The target is a DUF6036 domain-containing protein from Verrucomicrobiota, possibly a single domain of it.

Target sequence: MTMDDVTLRVIDALNASGSAYMLVGSISSNLYGIPRSTKDADFVVQVEGDLSPAFYQRLGNDFEIEPQLKFETNTGRLKREMTFRGTPFTVELFRLSNDEFDQERFRRRVAVSLLGRQTFVPQPEDVIVMKLRWFREKDQPDIRNVMAVQRGKLDWQYIEGWCERLGKTNLMERIRNSVPKI

Starting design, a 66-residue minibinder: QKTYRIAENASFLVIDEKGKKIHLKNPDELQKFAEKMHKKGEGFELIAKDKNGRPIFAVRIKPDSQ

Predicted complex (target, then binder):
């Protein structure tokens, strides 16, 4: 059982649930940048409360479901945490927030084929903005790699506009200026 | 960053920087309040309560990047 296998199990269950969602975090940045290994799969789900019991039943007993939600104090986000039993692999299901950027990113999500499945991911500009918004030092290579790989395909006016609204212009420019010109 | 476990039937008392007390009925209202305070660049105090209204934990949440 690989992290890809765990991710596919969750994608299949989400697709069967009919709930709107997107795959975010490092797996989404890997699509637009330079892939790196990860032990986490992160999803944003559009739900009132929680996903249905049927969703969790489709996952089955291989997933250990944290019985309580987790609240992240610095972001204000709520998540359901799960682990694949006997592995270090984790899955985090974040509730879609009412925040203006989170709503815009979700609206702009795109369908992609990932490991033979249809799924949904943010656009690359939104991957960059989200990692800048809740920036951790480990996010810097992910942001740089998406900027470097996507290059002229990025809508920089969109990125700059959101960075200004979120107070992240200086951080964005420092990382942008660190990307080698080719 | 600190992460706290919250029951789905929890309620909350939040206290803004001006000392205004606001009661929140469920975790979704907490998320909305926390997002609003983050957008304003303000901290708040949070008291989580169980289904019977008993305090579970208390934490002071500081403004991000402040």
């Amino acid at each position: 059982m690989t992290m890809d296998d765990v991710t596919l199990r969750v994608i299949d269950a989400l697709n069967a649930s009919g709930s709107a969602y997107m795959l975010v975090g490092s797996i989404s940045s890997n699509l637009y940048g330079i892939p790196r290994s990860t032990k986490d799969a992160d999803f944003v789900v559009q739900v009132e409360g929680d996903l249905s019991p049927a969703f969790y039943q489709r996952l089955g007993n291989d997933f250990e479901i944290e019985p309580q939600l987790k609240f992240e104090t610095n972001t204000g986000r709520l998540k359901r945490e799960m682990t694949f039993r006997g592995t270090p692999f984790t899955v985090e299901l974040f509730r879609l927030s009412n925040d203006e950027f989170d709503q815009e990113r979700f609206r702009r999500r795109v369908a992609v084929s990932l490991l033979g499945r249809q799924t949904f991911v943010p656009q690359p500009e939104d991957v960059i903005v989200m990692k800048l918004r809740w920036f951790r030092e480990k996010d810097q290579p992910d942001i740089r790699n998406v900027m470097a790989v996507q290059r002229g395909k990025l809508d920089w006016q969109y990125i700059e506009g959101w960075c200004e609204r979120l107070g992240k212009t200086n951080l964005m420019e420092r990382i942008r200026n660190s990307v080698p010109k080719i | 960053q600190k992460t706290y476990r919250i029951a789905e039937n929890a309620s909350f008392l939040v206290i803004d920087e001006k000392g205004k007390k606001i009661h929140l009925k469920n975790p979704d209202e907490l998320q909305k309040f926390a997002e609003k305070m983050h957008k304003k660049g303000e901290g708040f105090e949070l008291i989580a309560k169980d289904k019977n209204g008993r305090p579970i934990f208390a934490v002071r949440i500081k403004p991000d990047s402040q």

The site centres on a target strand carrying Leu69 and Phe71, flanked by loops and charged residues. The binder's first strand pairs with it, and the binder's helix lies alongside. All structures and outcomes here are computed, and none has been tested experimentally.

Each mutant is compared with the parent, the best design so far. Mutated residues belong to the binder, and the residues they touch to the target.

## Mutant 1: A7G and E35K

Ala7, in a loop, grazes Gln68. Glu35, in the helix, hydrogen-bonds to Ser97 and the Asn98 backbone, near the like-charged Asp102. Predicted affinity after both mutations stands below the parent's. No reliable pose emerges, so contacts cannot show which is responsible.

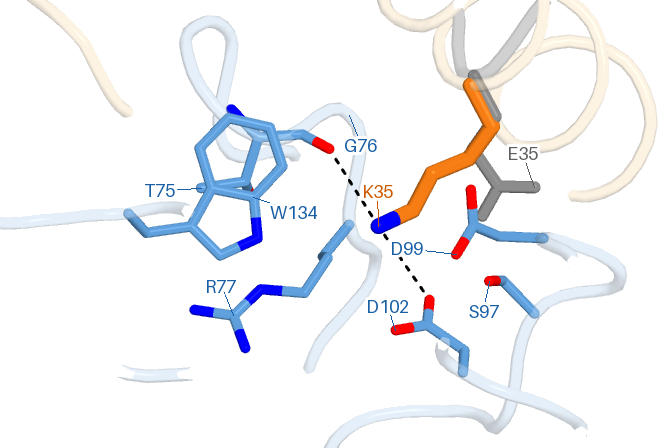
E35K near target Ser97, Asp99 and Asp102, with the old side chain gray, the new one orange and target residues blue. In every panel, a dashed line is a polar contact in that particular model; the discussion ignores those that don't recur across predictions.

## Mutant 2: P27L

Pro27, in the helix, rests on Leu69 and Leu78. Assuming the binder acquires P27L, the complex is expected to be much less stable. The mutant cannot be placed with confidence. Leucine is also hydrophobic, so proline's compactness or rigidity may be what matters.

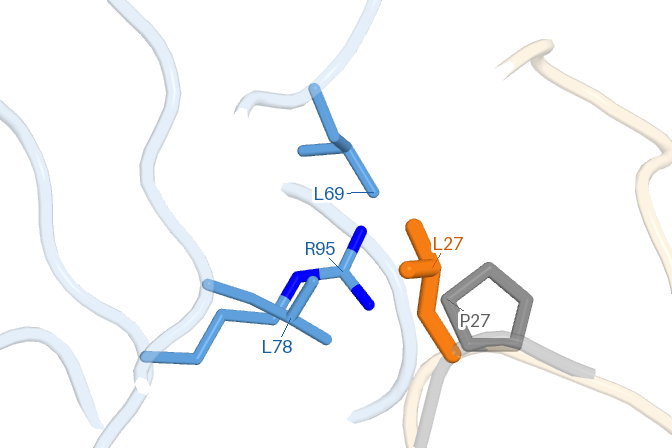
P27L laid onto the parent's pose, beside target Leu69, Leu78 and Arg95.

## Mutant 3: I61F

Ile61, in the fifth strand, contacts Phe71 and Thr73. Following I61F, predicted binding is reduced. The binding mode becomes uncertain, perhaps because an aromatic ring crowds this spot.

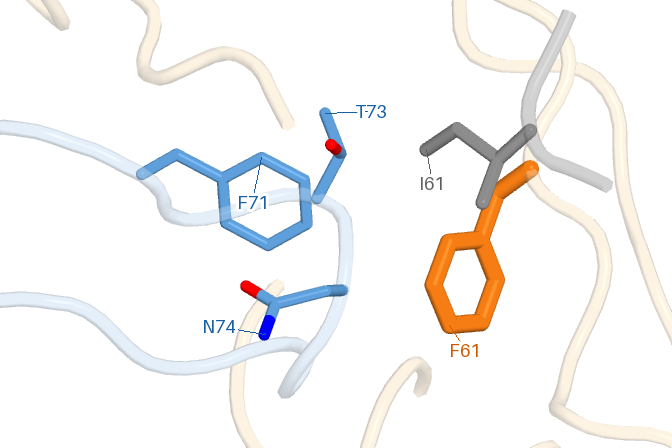
I61F beside target Phe71, Thr73 and Asn74.

## Mutant 4: Q1K and L30A

The terminal Gln1 touches Glu72 and hydrogen-bonds to Asn74, while the helix's Leu30 sits against Phe71. In terms of predicted binding, this pair makes the binder far inferior to the parent. No dependable pose results. Alanine might leave a cavity beside Phe71, but Q1K could also contribute.

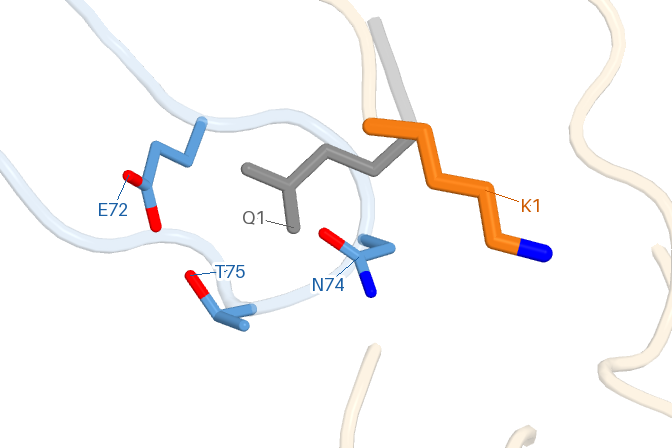
Q1K beside target Glu72, Asn74 and Thr75.

## Mutant 5: D64F

Asp64, in the tail, only brushes Asn74 and Trp134. D64F leaves predicted affinity about as it is. The ring lies against Asn74, Thr75, Gly76 and Trp134, and binder His38 gains a hydrogen bond to target Arg133. However, binder Lys32 leaves Asn98 and binder Glu35 loses its bond to Ser97, so gains and losses may cancel.

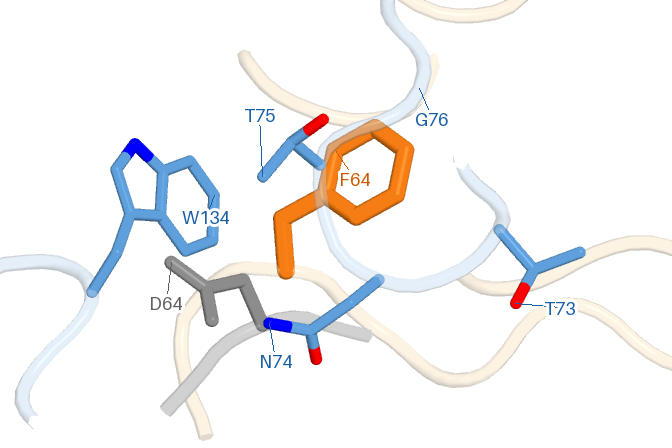
D64F near target Asn74, Thr75, Gly76 and Trp134, with the parent laid onto the new pose.

## Mutant 6: A34N

Ala34, in the helix, packs against Phe71. Predicted affinity after A34N stands below the parent's. Asparagine bonds to the Thr75 backbone and touches Gly76, but gives up Phe71, and binder Pro27, Gln31 and Lys32 also lose contacts. A larger, polar group probably shifts the helix.

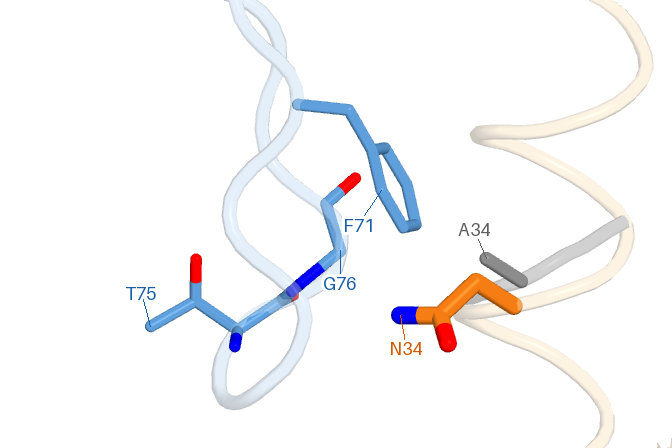
A34N beside target Phe71, Thr75 and Gly76.

## Mutant 7: E8L and Q31R

Glu8, in the loop after the first strand, touches Leu69 and forms a salt bridge with Arg80, but lies near the acidic Asp50. Gln31, in the helix, rests on Leu78 and bonds to its backbone. With both mutations, the modelled complex is less stable. Leu8 contacts Asp50 and Leu69. Arg31 trades the Leu78 backbone bond for one to Leu96 and lies against Arg95, where the positive charges may repel.

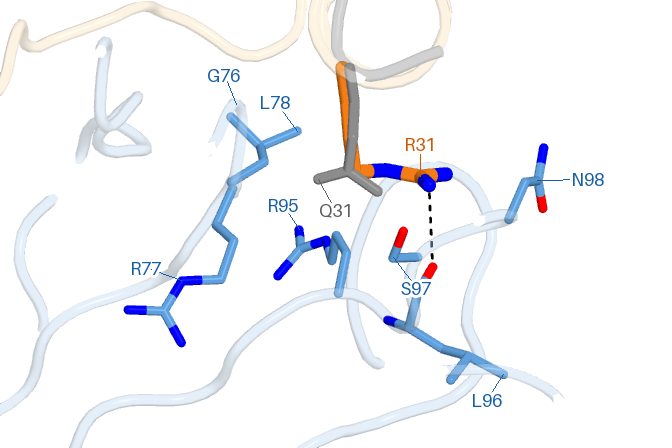
Q31R among target Leu78, Arg95, Leu96 and Ser97.

## Mutant 8: E8L

Here only Glu8, between Asp50, Leu69 and Arg80, changes. Following E8L, predicted binding is greatly enhanced, and this mutant becomes the parent. Leucine packs against Asp50 and Leu69, and binder Ile6 gains contact with Leu69. Removing repulsion and adding hydrophobic cover apparently outweigh losing the salt bridge and binder Gln31's bond to Leu78. The comparison also implicates Q31R in the previous result.

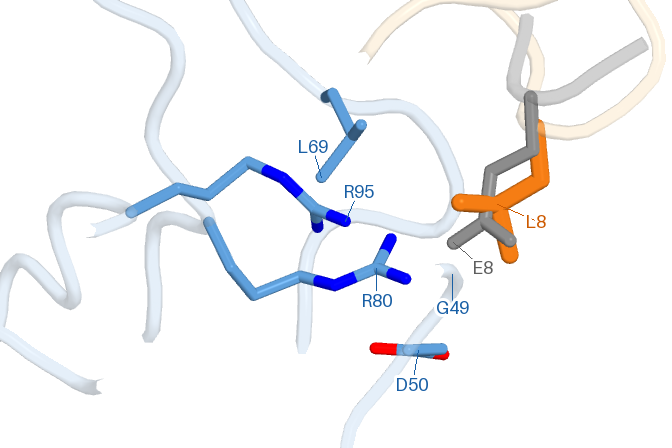
E8L beside target Asp50, Leu69 and Arg80.

## Mutant 9: A7P and D64P

Ala7 scarcely reaches Gln68, and Asp64 scarcely reaches Asn74 and Trp134. In predicted binding, the double mutant is superior to the parent, and both prolines carry forward. Pro7 settles on Gln68, while Pro64 makes no lasting contact. Binder Gln31 regains its Leu78 bond, though binder Ile6 leaves Leu69 and binder Ile61 leaves Phe71. Either proline might help by stiffening its loop.

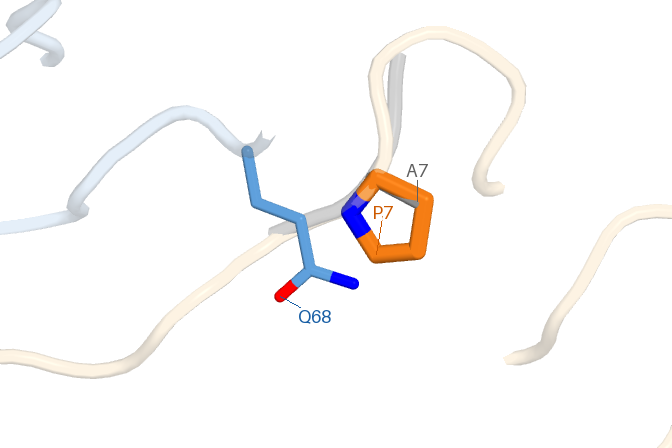
A7P beside target Gln68.

## Mutant 10: D28Q

Asp28, in the helix, forms a salt bridge with Arg95 and bonds to the Gly49 backbone. D28Q weakens predicted affinity. Glutamine still touches both residues but makes neither bond, and binder Pro7, Leu8 and Lys32 lose contacts. The short, charged carboxylate seems to anchor this end of the helix.

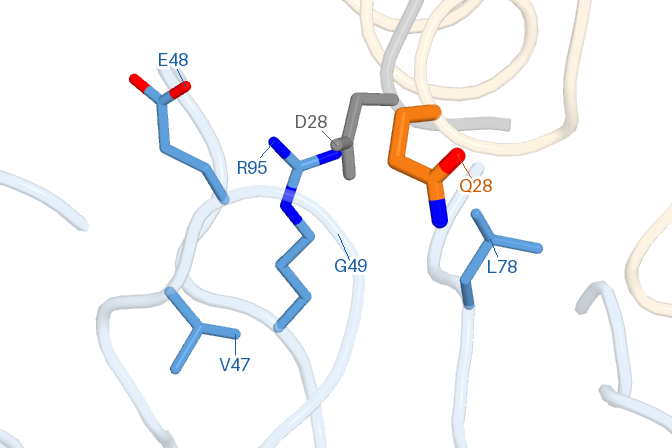
D28Q near target Gly49, Leu78 and Arg95.

## Mutant 11: L8V and D28G

Leu8 covers Asp50 and Leu69, and Asp28 bonds to Gly49 and Arg95. Computed affinity after these mutations stands far below the parent's. Valine retains only Leu69, and glycine hardly reaches Leu78 or Arg95. Reduced packing, the missing salt bridge and glycine's tendency to loosen helices could all contribute.

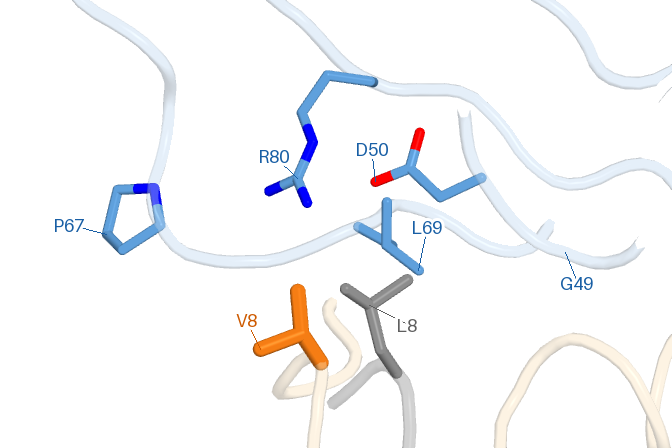
L8V near target Asp50, Leu69 and Arg80.

## Mutant 12: I6F and D28Y

Ile6, in the first strand, pairs its backbone with Leu69 and touches Phe71, while Asp28 holds Gly49 and Arg95. Assuming the binder acquires both rings, the complex is predicted to be less stable. Phe6 contacts Leu69, Phe71 and Leu78, and Tyr28 spreads over Gly49, Leu69, Leu78 and Arg95. The added packing apparently cannot repay the lost salt bridges, from position 28 to Arg95 and from binder Arg5 to Glu66.

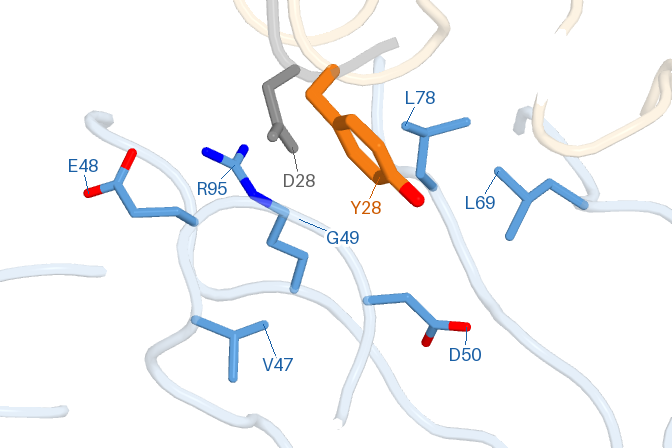
D28Y among target Gly49, Leu69, Leu78 and Arg95.

## Mutant 13: I6V and E35Q

Ile6 lies against Phe71, and Glu35 bonds to Ser97 and the Asn98 backbone. Following these mutations, predicted binding is enhanced, giving a new parent. Val6 keeps the strand pairing and packs against Leu69 instead. Gln35 still touches Ser97 but bonds to the backbones of Thr75 and Gly76. Unlike a carboxylate, its amide can donate hydrogen bonds, and it brings no charge near the target's acidic residues. That may help, although neither mutation is tested alone.

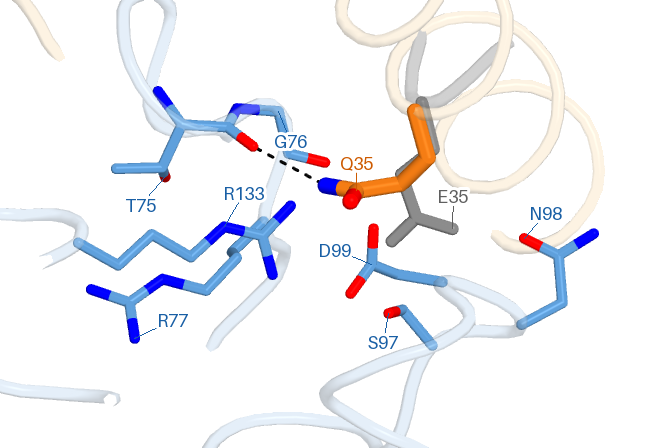
E35Q near target Thr75, Gly76, Ser97 and Asn98.

## Mutant 14: R5Y and H38Q

Arg5, in the first strand, lies along Glu66, Gln68 and Lys70, attracted by the first and repelled by the last. His38, in the helix, touches Trp134. The mutant is predicted to bind roughly on par with the parent, which is retained. Both replacements keep the same packing partners. Tyrosine removes attraction and repulsion together, which may even out.

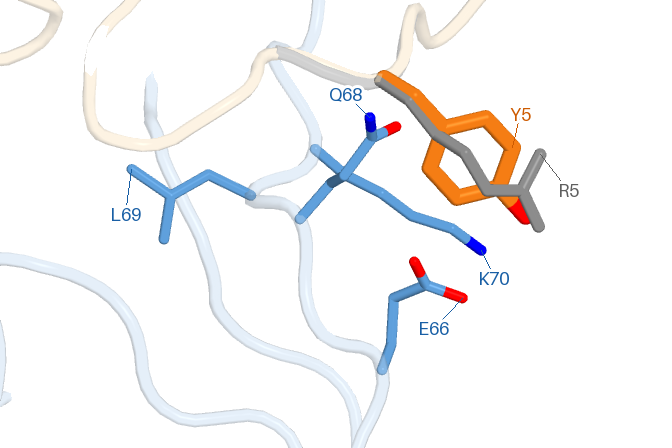
R5Y beside target Glu66, Gln68 and Lys70.

## Mutant 15: Y4R and Q31I

Tyr4, in the first strand, pairs its backbone with Phe71 and rests on Thr73. Gln31 now bonds to the backbones of Leu78, Arg95 and Leu96. The two mutations sharply weaken predicted affinity, and no trustworthy pose is found. Isoleucine's side chain cannot form hydrogen bonds, but losing the tyrosine ring could matter too.

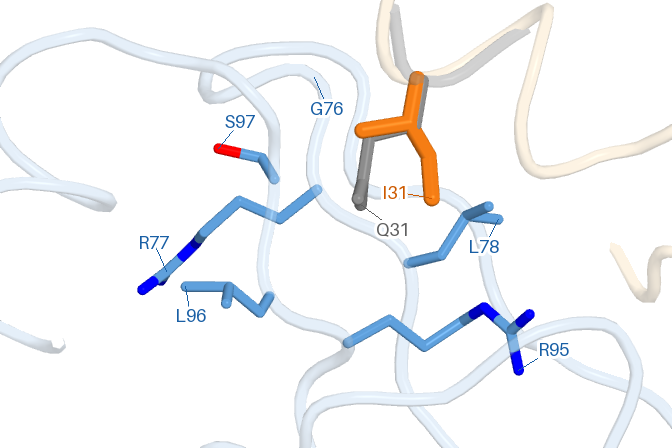
Q31I laid onto the parent's pose, near target Leu78, Arg95 and Leu96.

## Mutant 16: L8V and K32M

Leu8 spans Asp50 and Leu69, and the helix's Lys32 touches Asn98. Predicted affinity after this pair stands below the parent's. Met32 keeps the Asn98 contact, whereas Val8 again falls short of Asp50, and binder Gln1 leaves Glu72. Valine may be too small, though K32M cannot be ruled out.

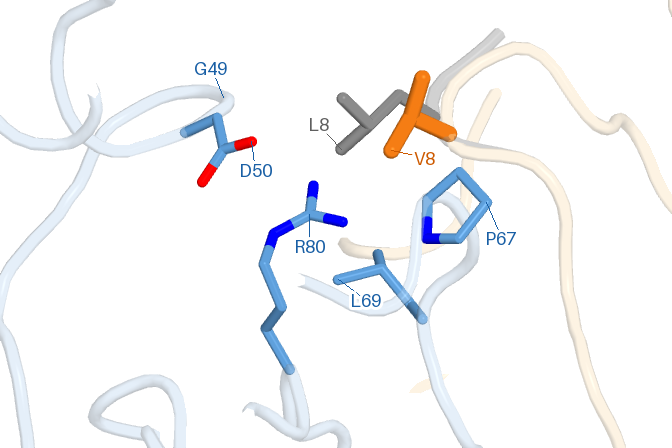
L8V beside target Asp50 and Leu69.

## What the target wants

The best design is mutant 13, carrying I6V, A7P, E8L, E35Q and D64P. It has a confidently modelled interface and is predicted to bind far better than the starting design.

Final sequence: QKTYRVPLNASFLVIDEKGKKIHLKNPDELQKFAQKMHKKGEGFELIAKDKNGRPIFAVRIKPPSQ

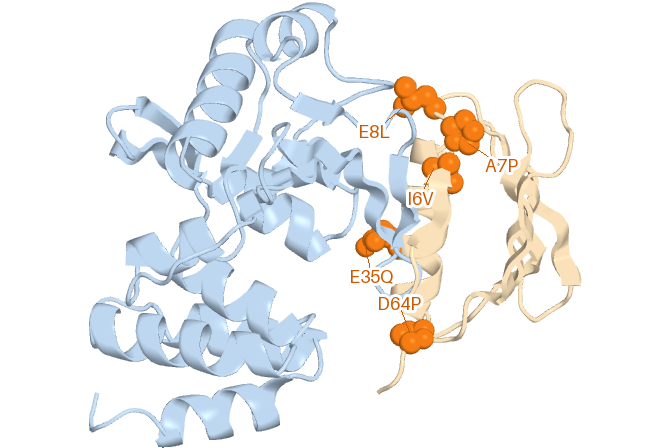
The whole final complex, with the target pale blue, the binder pale orange and side chains that differ from the start as orange spheres.

The predictions favor a binder whose positions 2, 4 and 6 pair backbones with target Thr73, Phe71 and Leu69. Around that strand they favor closely fitted nonpolar side chains: leucine at 8 and proline at 27 against target Leu69, leucine at 30 and alanine at 34 against Phe71, and isoleucine at 61 against Thr73. Valine at 6 and prolines at 7 and 64 also fit, though each arrives with another mutation.

Along the binder's helix, they favor aspartate at 28 for target Arg95, and glutamines at 31 and, less certainly, 35 for the target's exposed backbone. Binder positions 5, 38 and 64 appear more tolerant.

The predictions argue against an acidic side chain at 8 beside target Asp50, arginine at 31 beside Arg95, and larger residues at 27, 34 or 61. They also discourage trading the salt bridge at 28 for extra packing.